The target is a NIPSNAP protein, and the binder is a nanobody. The site spans helices and neighboring strands, presenting aromatic and aliphatic side chains alongside some charged ones.

Target sequence: MLHLMYLYKPTLRARRDLTAFWQWVSDRDKWFYGRLSMAQNKRWYIRTVGEDDYCLEHYVSFADSEALGEYCKSVVELCEGPEWSNRYIEQQDWWDIMDYRLLTDAPLPVN

Starting nanobody: QVQLQESGGGLVQPGGSLRLSCAASGTTFRLLLMGWYRQAPGKERELVASIFDVSITNYAESVEGRFTISRDNVKNTLYLQMNSLKPEDTAMYYCRDFDSNSWGQGTQVTVSS

This is the structural model for those sequences.
Amino acid sequence: MLHLMYLYKPTLRARRDLTAFWQWVSDRDKWFYGRLSMAQNKRWYIRTVGEDDYCLEHYVSFADSEALGEYCKSVVELCEGPEWSNRYIEQQDWWDIMDYRLLTDAPLPVN
Amino acid sequence: QVQLQESGGGLVQPGGSLRLSCAASGTTFRLLLMGWYRQAPGKERELVASIFDVSITNYAESVEGRFTISRDNVKNTLYLQMNSLKPEDTAMYYCRDFDSNSWGQGTQVTVSS
């Protein structure tokens, strides 16, 4: 399988009201993935905080490269919709997008 | 704060080629989903091409086979190679980072005989 990891850092506003933040994450997650049936095994993890490491890791998985391709195409279409601009403005109040990783299962597949 | 700067536009004859560049700054991490848009006079801005990471690309039907989107994650730079240019490709071309919803100021491409 292929895996996409998003890294988010909650804003000060989010950290001051975690109940509202996680409700917002839940509502956004339903909207974002609502028509993305190729996106499997969605997971949210909190990095255990040291000084500056209160970040969220979000994982989503895809059966193969075709499913990942359909996901990317669908995300672009979602970004073209009228709701994206409102959702983008809203997310700036709650988190910063820090990084991403594309991963595959270990051990490496035989070619 | 992501900042985007386009370059490489200009005047070219039909059938010619141009390569657009978009330098991204104001971030210490690479951007996941980027794209090129264009806006011709009197028309709405339209998506021309998008790239997810370095290899997953999508194109508008009007440019498929003629344009190639690519990026250099080390330089944090997005490219658009435009071949077999037509007068209907005349537009202001904009770079976009989808995640931050950041836009460049645009670079003009003019295709005329």
């Amino acid at each position: 399988m292929l895996h996409l990891m998003y890294l988010y850092k909650p804003t000060l506003r989010a950290r001051r009201d975690l109940t509202a933040f996680w409700q917002w994450v839940s509502d956004r997650d339903k909207w974002f993935y609502g028509r993305l049936s190729m996106a499997q095994n969605k997971r949210w993890y909190i990095r255990t905080v040291g000084e500056d490491d209160y970040c969220l890791e979000h994982y989503v998985s895809f059966a193969d490269s075709e499913a990942l391709g359909e996901y990317c195409k669908s995300v672009v279409e979602l970004c073209e919709g009228p709701e994206w601009s409102n959702r983008y403005i809203e997310q700036q109040d709650w988190w910063d997008i820090m990084d991403y990783r594309l991963l595959t299962d270990a051990p490496l597949p035989v070619n | 704060q992501v900042q985007l700067q386009e370059s490489g536009g200009g005047l070219v004859q039909p059938g010619g080629s141009l390569r657009l560049s978009c330098a991204a700054s104001g971030t210490t991490f690479r951007l996941l989903l980027m794209g090129w848009y264009r806006q011709a006079p009197g028309k709405e801005r339209e998506l021309v091409a998008s790239i997810f990471d370095v290899s997953i690309t999508n194109y508008a039907e009007s440019v498929e086979g003629r344009f190639t989107i690519s990026r250099d994650n080390v330089k944090n730079t997005l490219y658009l190679q435009m071949n077999s240019l037509k007068p209907e490709d005349t537009a202001m071309y904009y770079c976009r980072d989808f995640d931050s919803n950041s836009w460049g100021q645009g670079t003009q491409v003019t295709v005329s005989s």

Residues are numbered sequentially along each chain, not by an antibody scheme. All structures and binding effects here are computed predictions, not laboratory measurements.

At the start, the nanobody's CDR1 lies mainly against the target's strands, while CDR2 meets the helix carrying Leu68 and Cys72. CDR3 reaches target Cys79, Tyr88 and Ile97, and framework Tyr37 hydrogen-bonds to target Glu80. Each round mutates the baseline, the best nanobody so far.

## Round 1: Phe29Leu/Phe98Gly/Asn101Trp

With Phe29Leu/Phe98Gly/Asn101Trp, predicted binding is much weaker. Originally, Phe29 rests on target Ile97, Met98 and Asp99, Phe98 on target Cys79, and Asn101 on target Tyr88. The variant cannot be placed reliably, so its contacts are unknown, and no single mutation can be blamed. The starting design remains the baseline.

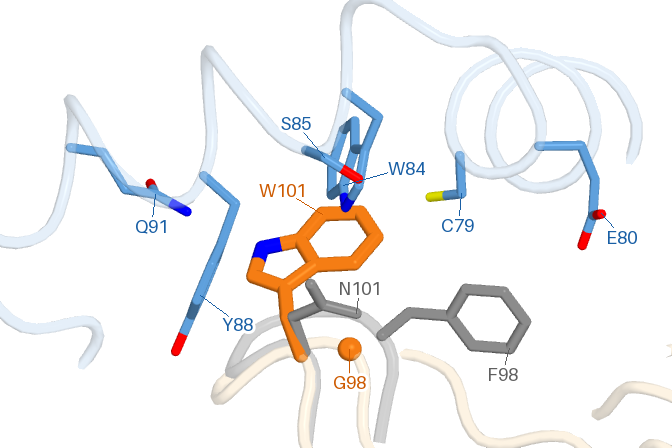
Asn101Trp and Phe98Gly are overlaid on the earlier pose near target Cys79, Trp84 and Tyr88, with old side chains gray, new ones orange and target residues blue. Only one of the repeated predictions is pictured each time, with dashes for its possible hydrogen bonds; only those that persist from model to model count as bonds in the text.

## Round 2: Leu33Ile/Asp99Leu/Ser100Gly

Leu33Ile/Asp99Leu/Ser100Gly is predicted to boost binding and becomes the baseline. Ile33 keeps target Val75 but releases Val76, binder position 99 moves from target Ile97 to Trp84, and Gly100 preserves the backbone hydrogen bond to target Tyr88. Binder Leu32 also gains target Leu4. Replacing a carboxylate with leucine plausibly suits this nonpolar surface, though this round alone cannot apportion credit.

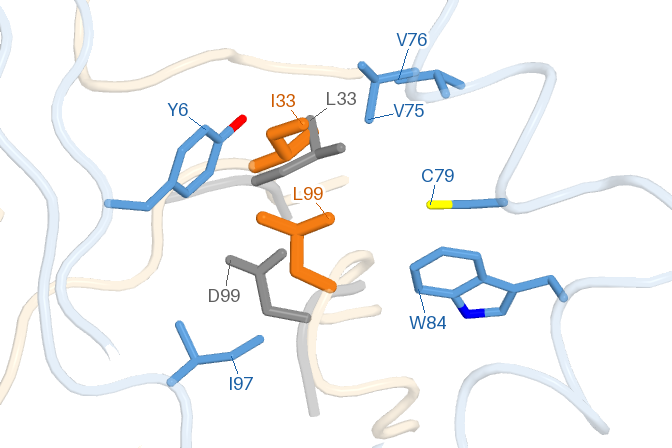
Asp99Leu and Leu33Ile are shown with target Val75, Val76, Trp84 and Ile97.

## Round 3: Phe29Leu

Phe29Leu alone leaves predicted affinity about the same. In the baseline, Phe29 contacts target Met98; leucine keeps this and adds target Asp99 and Tyr100. Either hydrophobic side chain seems adequate against this strand, and Phe29 stays.

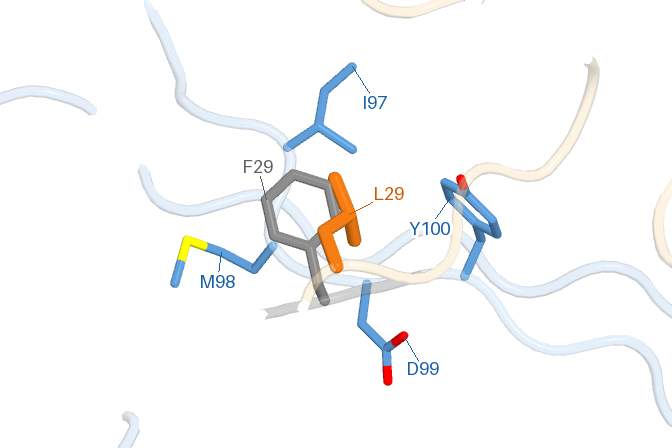
Phe29Leu is shown beside target Ile97, Met98, Asp99 and Tyr100.

## Round 4: Asp53Asn

Predicted binding is essentially unchanged by Asp53Asn, which is not kept. In CDR2, Asp53 hydrogen-bonds to target Tyr100 and leans on it and Leu102, whereas asparagine finds no lasting partner. Binder Phe52 and Asn58 lose target Tyr71 and Lys73, respectively, but binder Asn101 gains a hydrogen bond to target Trp84. These shifts may offset one another, or simply matter little.

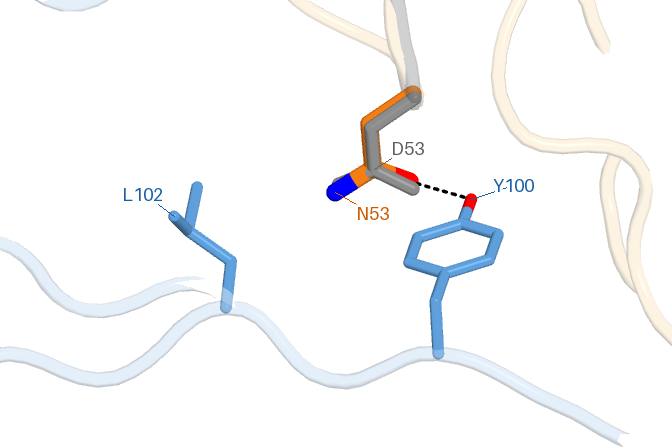
Asp53Asn is shown with target Tyr100 and Leu102.

## Round 5: Leu31Pro

Leu31Pro is computed to be favorable and joins the baseline. Leu31 only grazes target Tyr100, and proline makes no persistent contact, so direct packing does not explain the gain. Proline restricts the backbone and may steady CDR1. The hydrogen bond from binder Asn101 to target Trp84 also appears, although it brought no net gain in round 4.

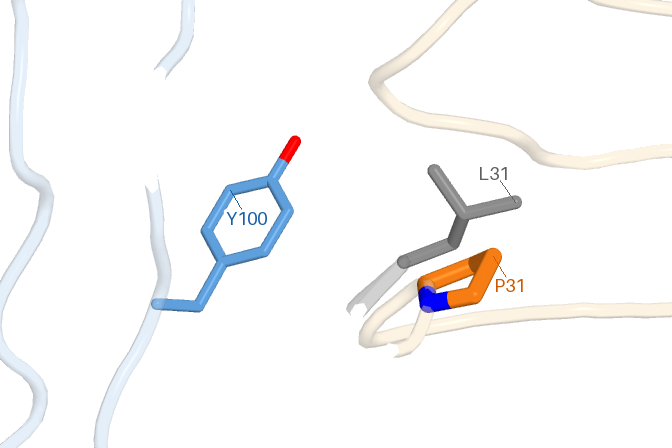
Leu31Pro is shown near target Tyr100.

## Round 6: Gly100Ser

The reversion Gly100Ser makes predicted affinity much lower, so glycine stays. The backbone hydrogen bond to target Tyr88 survives, but neighboring binder Asn101 loses its bond to target Trp84. Glycine may permit a CDR3 conformation that even a small side chain disfavors.

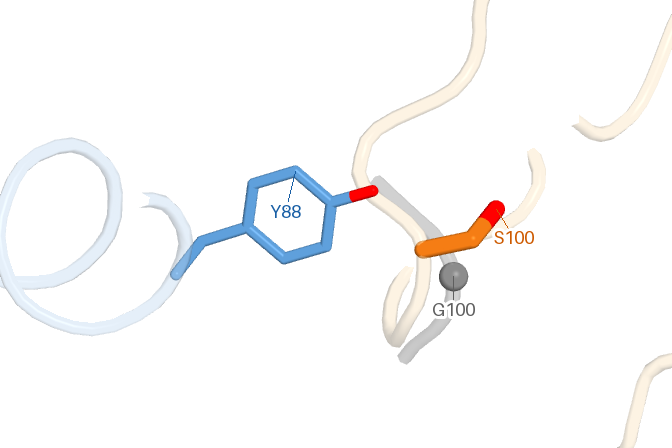
Gly100Ser is shown beside target Tyr88.

## Round 7: Phe52Leu

With Phe52Leu, predicted binding is stronger, giving a new baseline. This CDR2 position keeps target Leu68 and Cys72 while giving up Leu102, and binder Leu99 gains target Phe32 and Val75. The smaller side chain may fit the helix better and let CDR3 settle into its own hydrophobic patch.

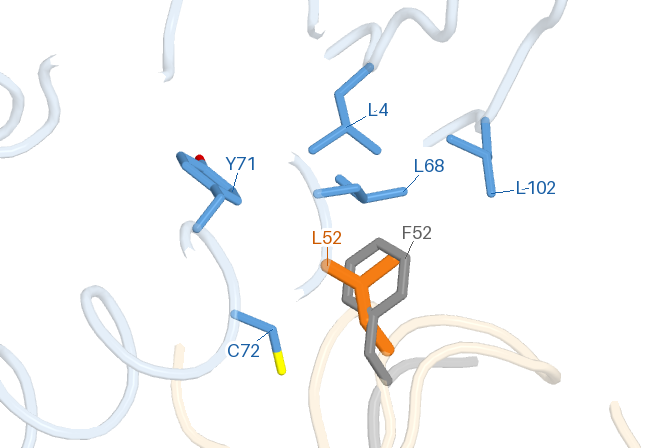
Phe52Leu is shown among target Leu68, Tyr71, Cys72 and Leu102.

## Round 8: Leu52Tyr

Leu52Tyr is predicted to diminish binding sharply. Tyrosine still meets target Leu68 and Cys72, but binder Asn58 comes away from target Lys73. Together with the phenylalanine result, this suggests that a ring is awkwardly bulky here, and the hydroxyl may add a burial cost. Leu52 is retained.

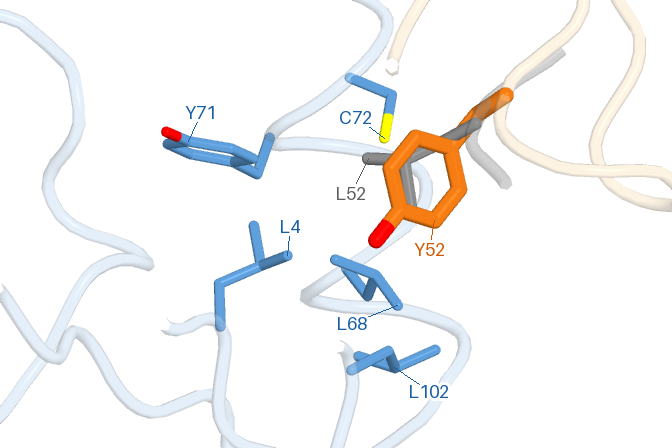
Leu52Tyr is shown among target Leu68, Tyr71, Cys72 and Leu102.

## Round 9: Asn58Trp/Arg96Leu/Gly100Phe

By the model, Asn58Trp/Arg96Leu/Gly100Phe is far less likely to bind, and it is dropped. In the baseline, Asn58 lies against target Lys73, Arg96 hydrogen-bonds to the backbone of target Cys79, and the Gly100 backbone bonds to target Tyr88. No trustworthy arrangement emerges for the variant. Leucine cannot replace arginine's side-chain hydrogen bond, but either new aromatic could also be responsible.

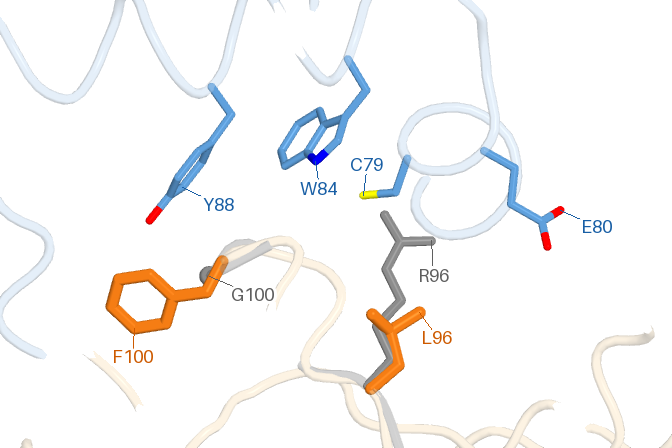
Gly100Phe and Arg96Leu are overlaid on the earlier pose near target Cys79, Glu80, Trp84 and Tyr88.

## Round 10: Asn101Lys

Asn101Lys is computed to be strongly unfavorable, leaving the baseline as it is. Lysine stays against target Tyr88 but exchanges the hydrogen bond to target Trp84 for bonding and packing with Ser85, while binder Leu52 gains target Tyr71. The new contacts apparently do not compensate; lysine's length or positive charge may suit this spot poorly.

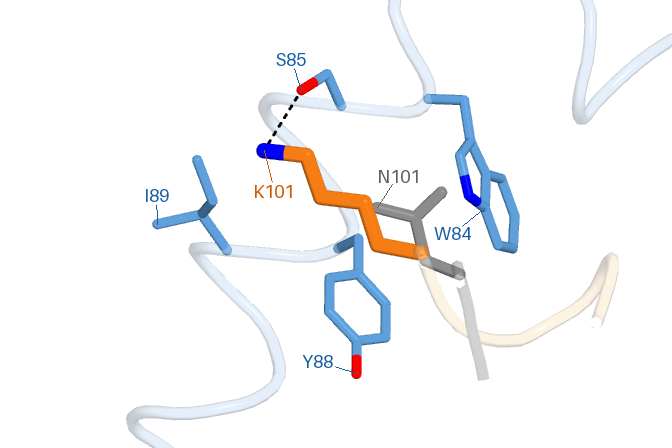
Asn101Lys is shown with target Trp84, Ser85 and Tyr88.

## Round 11: Leu32Trp

Predicted binding is much weaker with Leu32Trp, so leucine remains. Tryptophan retains target Leu4, Tyr6 and Tyr100 and adds Tyr71, while binder Asp53 gains a hydrogen bond to target Tyr100. However, binder Phe29 loses target Asp99 and Tyr100, and binder Leu99 trades target Phe32 for Trp84. The large indole seems to make its contacts at the expense of the surrounding fit.

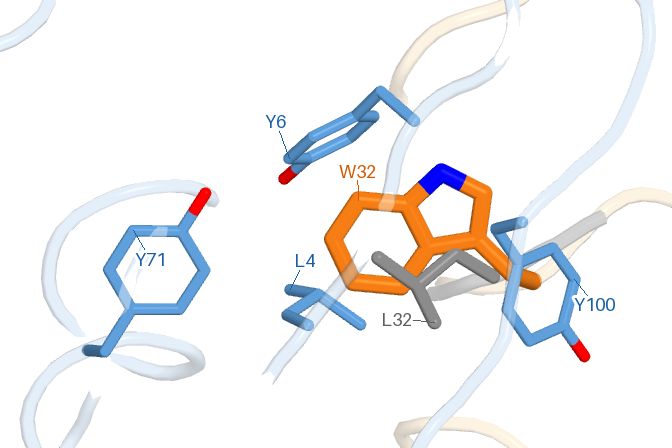
Leu32Trp is shown among target Leu4, Tyr6, Tyr71 and Tyr100.

## Round 12: Ile56Ser

Ile56Ser makes little difference to predicted affinity. Isoleucine in CDR2 rests on target Leu68, whereas serine merely brushes Ser65, Leu68, Gly69 and Cys72 on that helix. Binder Leu99 also loses target Val75. The packing at position 56 appears dispensable, but without a gain Ile56 stays.

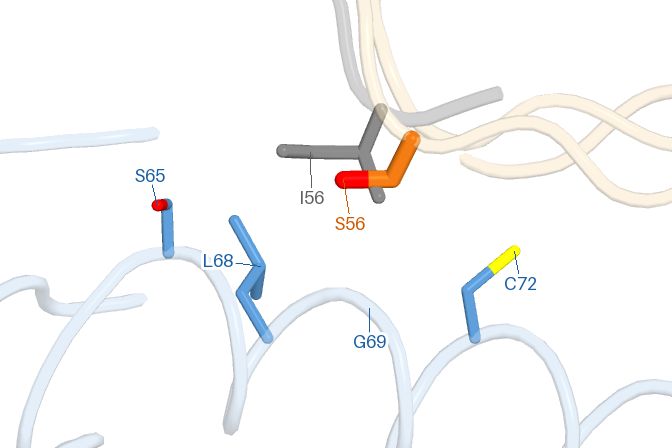
Ile56Ser is shown along target Ser65, Leu68, Gly69 and Cys72.

## Round 13: Gly100Trp

For Gly100Trp, predicted affinity is far lower, and the baseline holds. Tryptophan keeps the backbone bond to target Tyr88 and reaches target Ile97, while binder Arg30 and the Pro31 backbone gain hydrogen bonds to target Tyr100. Yet binder Leu99 loses target Phe32 and Val75, and binder Phe29 loses target Tyr100. As with serine, a side chain here seems to disturb its CDR3 neighbors.

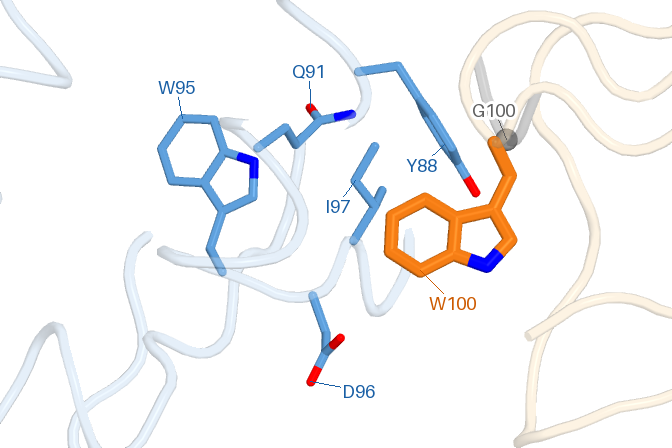
Gly100Trp is shown with target Tyr88, Gln91 and Ile97.

## Round 14: Leu99Val

Leu99Val is predicted to diminish binding greatly and is set aside. Leucine nestles against target Phe32, Val75 and Tyr100; valine only skims target residues such as Val75, Cys79 and Trp84. Binder Asn101 loses its bond to target Trp84, although binder Arg30 and Asp53 pick up target Tyr100. Shorter and branched nearer the backbone, valine probably cannot reach into the patch.

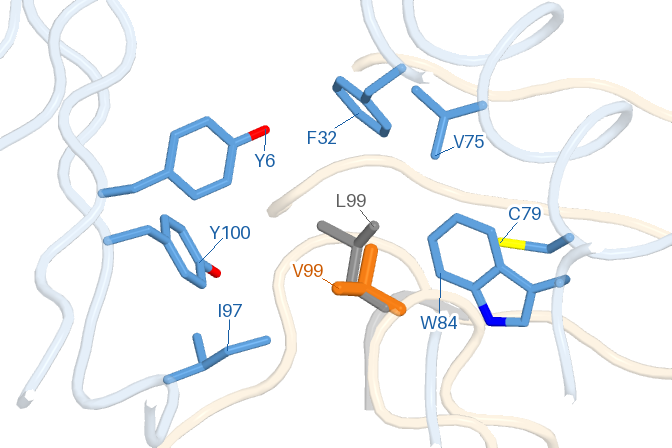
Leu99Val is shown among target Phe32, Val75, Trp84 and Tyr100.

## Round 15: Asn101Asp

With Asn101Asp, predicted binding holds roughly level, and Asn101 is retained. Aspartate preserves the hydrogen bond to target Trp84 and the contact with Tyr88, though binder Leu99 slips off target Val75. Set beside lysine, this suggests that position 101 needs a short hydrogen-bond acceptor, whether neutral or negative.

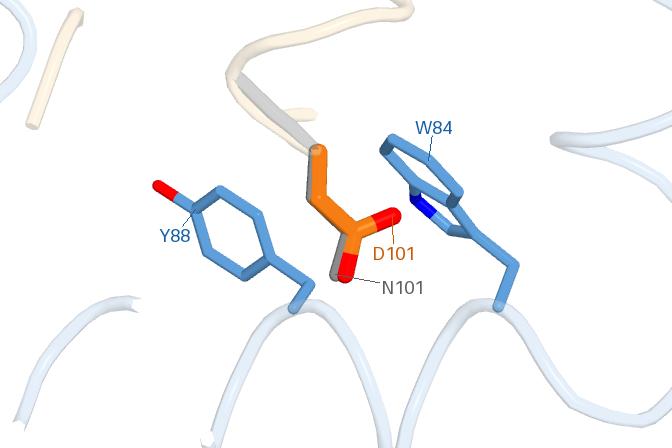
Asn101Asp is shown beside target Trp84 and Tyr88.

## Round 16: Leu99Asp

The reversion Leu99Asp is computed to be unfavorable, so leucine stays. Packing against target Phe32, Val75 and Tyr100 gives way to glancing contacts with target Tyr88, Gln91 and Ile97. Binder Asn101 again loses its bond to target Trp84. Like valine, aspartate seems unable to fill the hydrophobic patch. A new salt bridge between binder Arg30 and target Asp99 may explain why its penalty is milder.

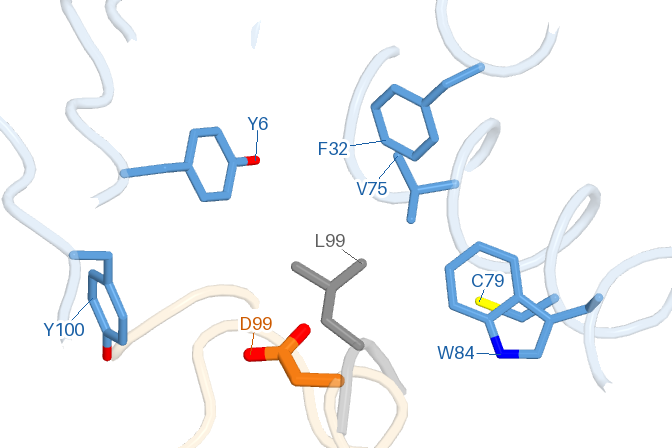
Leu99Asp is shown among target Phe32, Val75, Trp84 and Tyr100.

## The final design

The best design is the round 7 baseline, carrying Leu31Pro/Leu33Ile/Phe52Leu/Asp99Leu/Ser100Gly. Its predicted binding is much stronger than the starting nanobody's, and its interface is modelled with confidence.

Final nanobody: QVQLQESGGGLVQPGGSLRLSCAASGTTFRPLIMGWYRQAPGKERELVASILDVSITNYAESVEGRFTISRDNVKNTLYLQMNSLKPEDTAMYYCRDFLGNSWGQGTQVTVSS

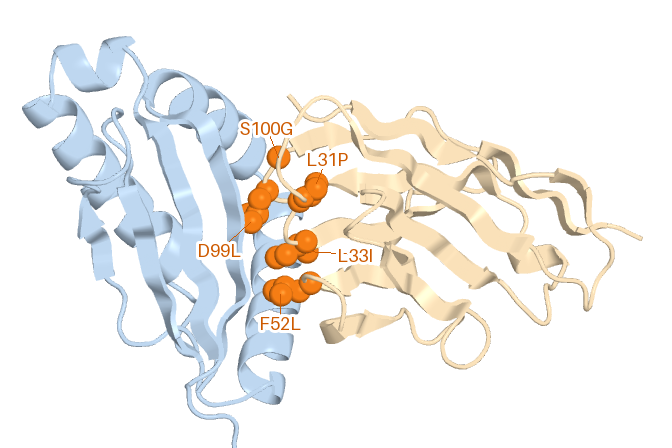
The whole final complex shows the target in pale blue and the binder in pale orange, with side chains that differ from the start as orange spheres.

## What this target wants

The predictions favor leucine at binder positions 32, 52 and 99. Leu32 meets target Leu4, Tyr6 and Tyr100; Leu52 meets target Leu68 and Cys72; and Leu99 reaches target Phe32, Val75 and Tyr100. They also favor proline at binder position 31 and glycine at 100, probably for loop shape, and asparagine or aspartate at 101 to bond with target Trp84.

Binder Tyr37, Arg96 and Phe98 engage the target around Cys79 and Glu80, with binder Ile33 and Asn58 along the same helix, but none is tested alone. Binder positions 29, 53 and 56 tolerate the single substitutions tried.

The predictions argue against tryptophan at binder position 32, aromatics at 52, valine or aspartate at 99, a side chain at 100, and lysine at 101. They favor side chains that preserve the fit of the other residues over larger ones that merely touch more of the target.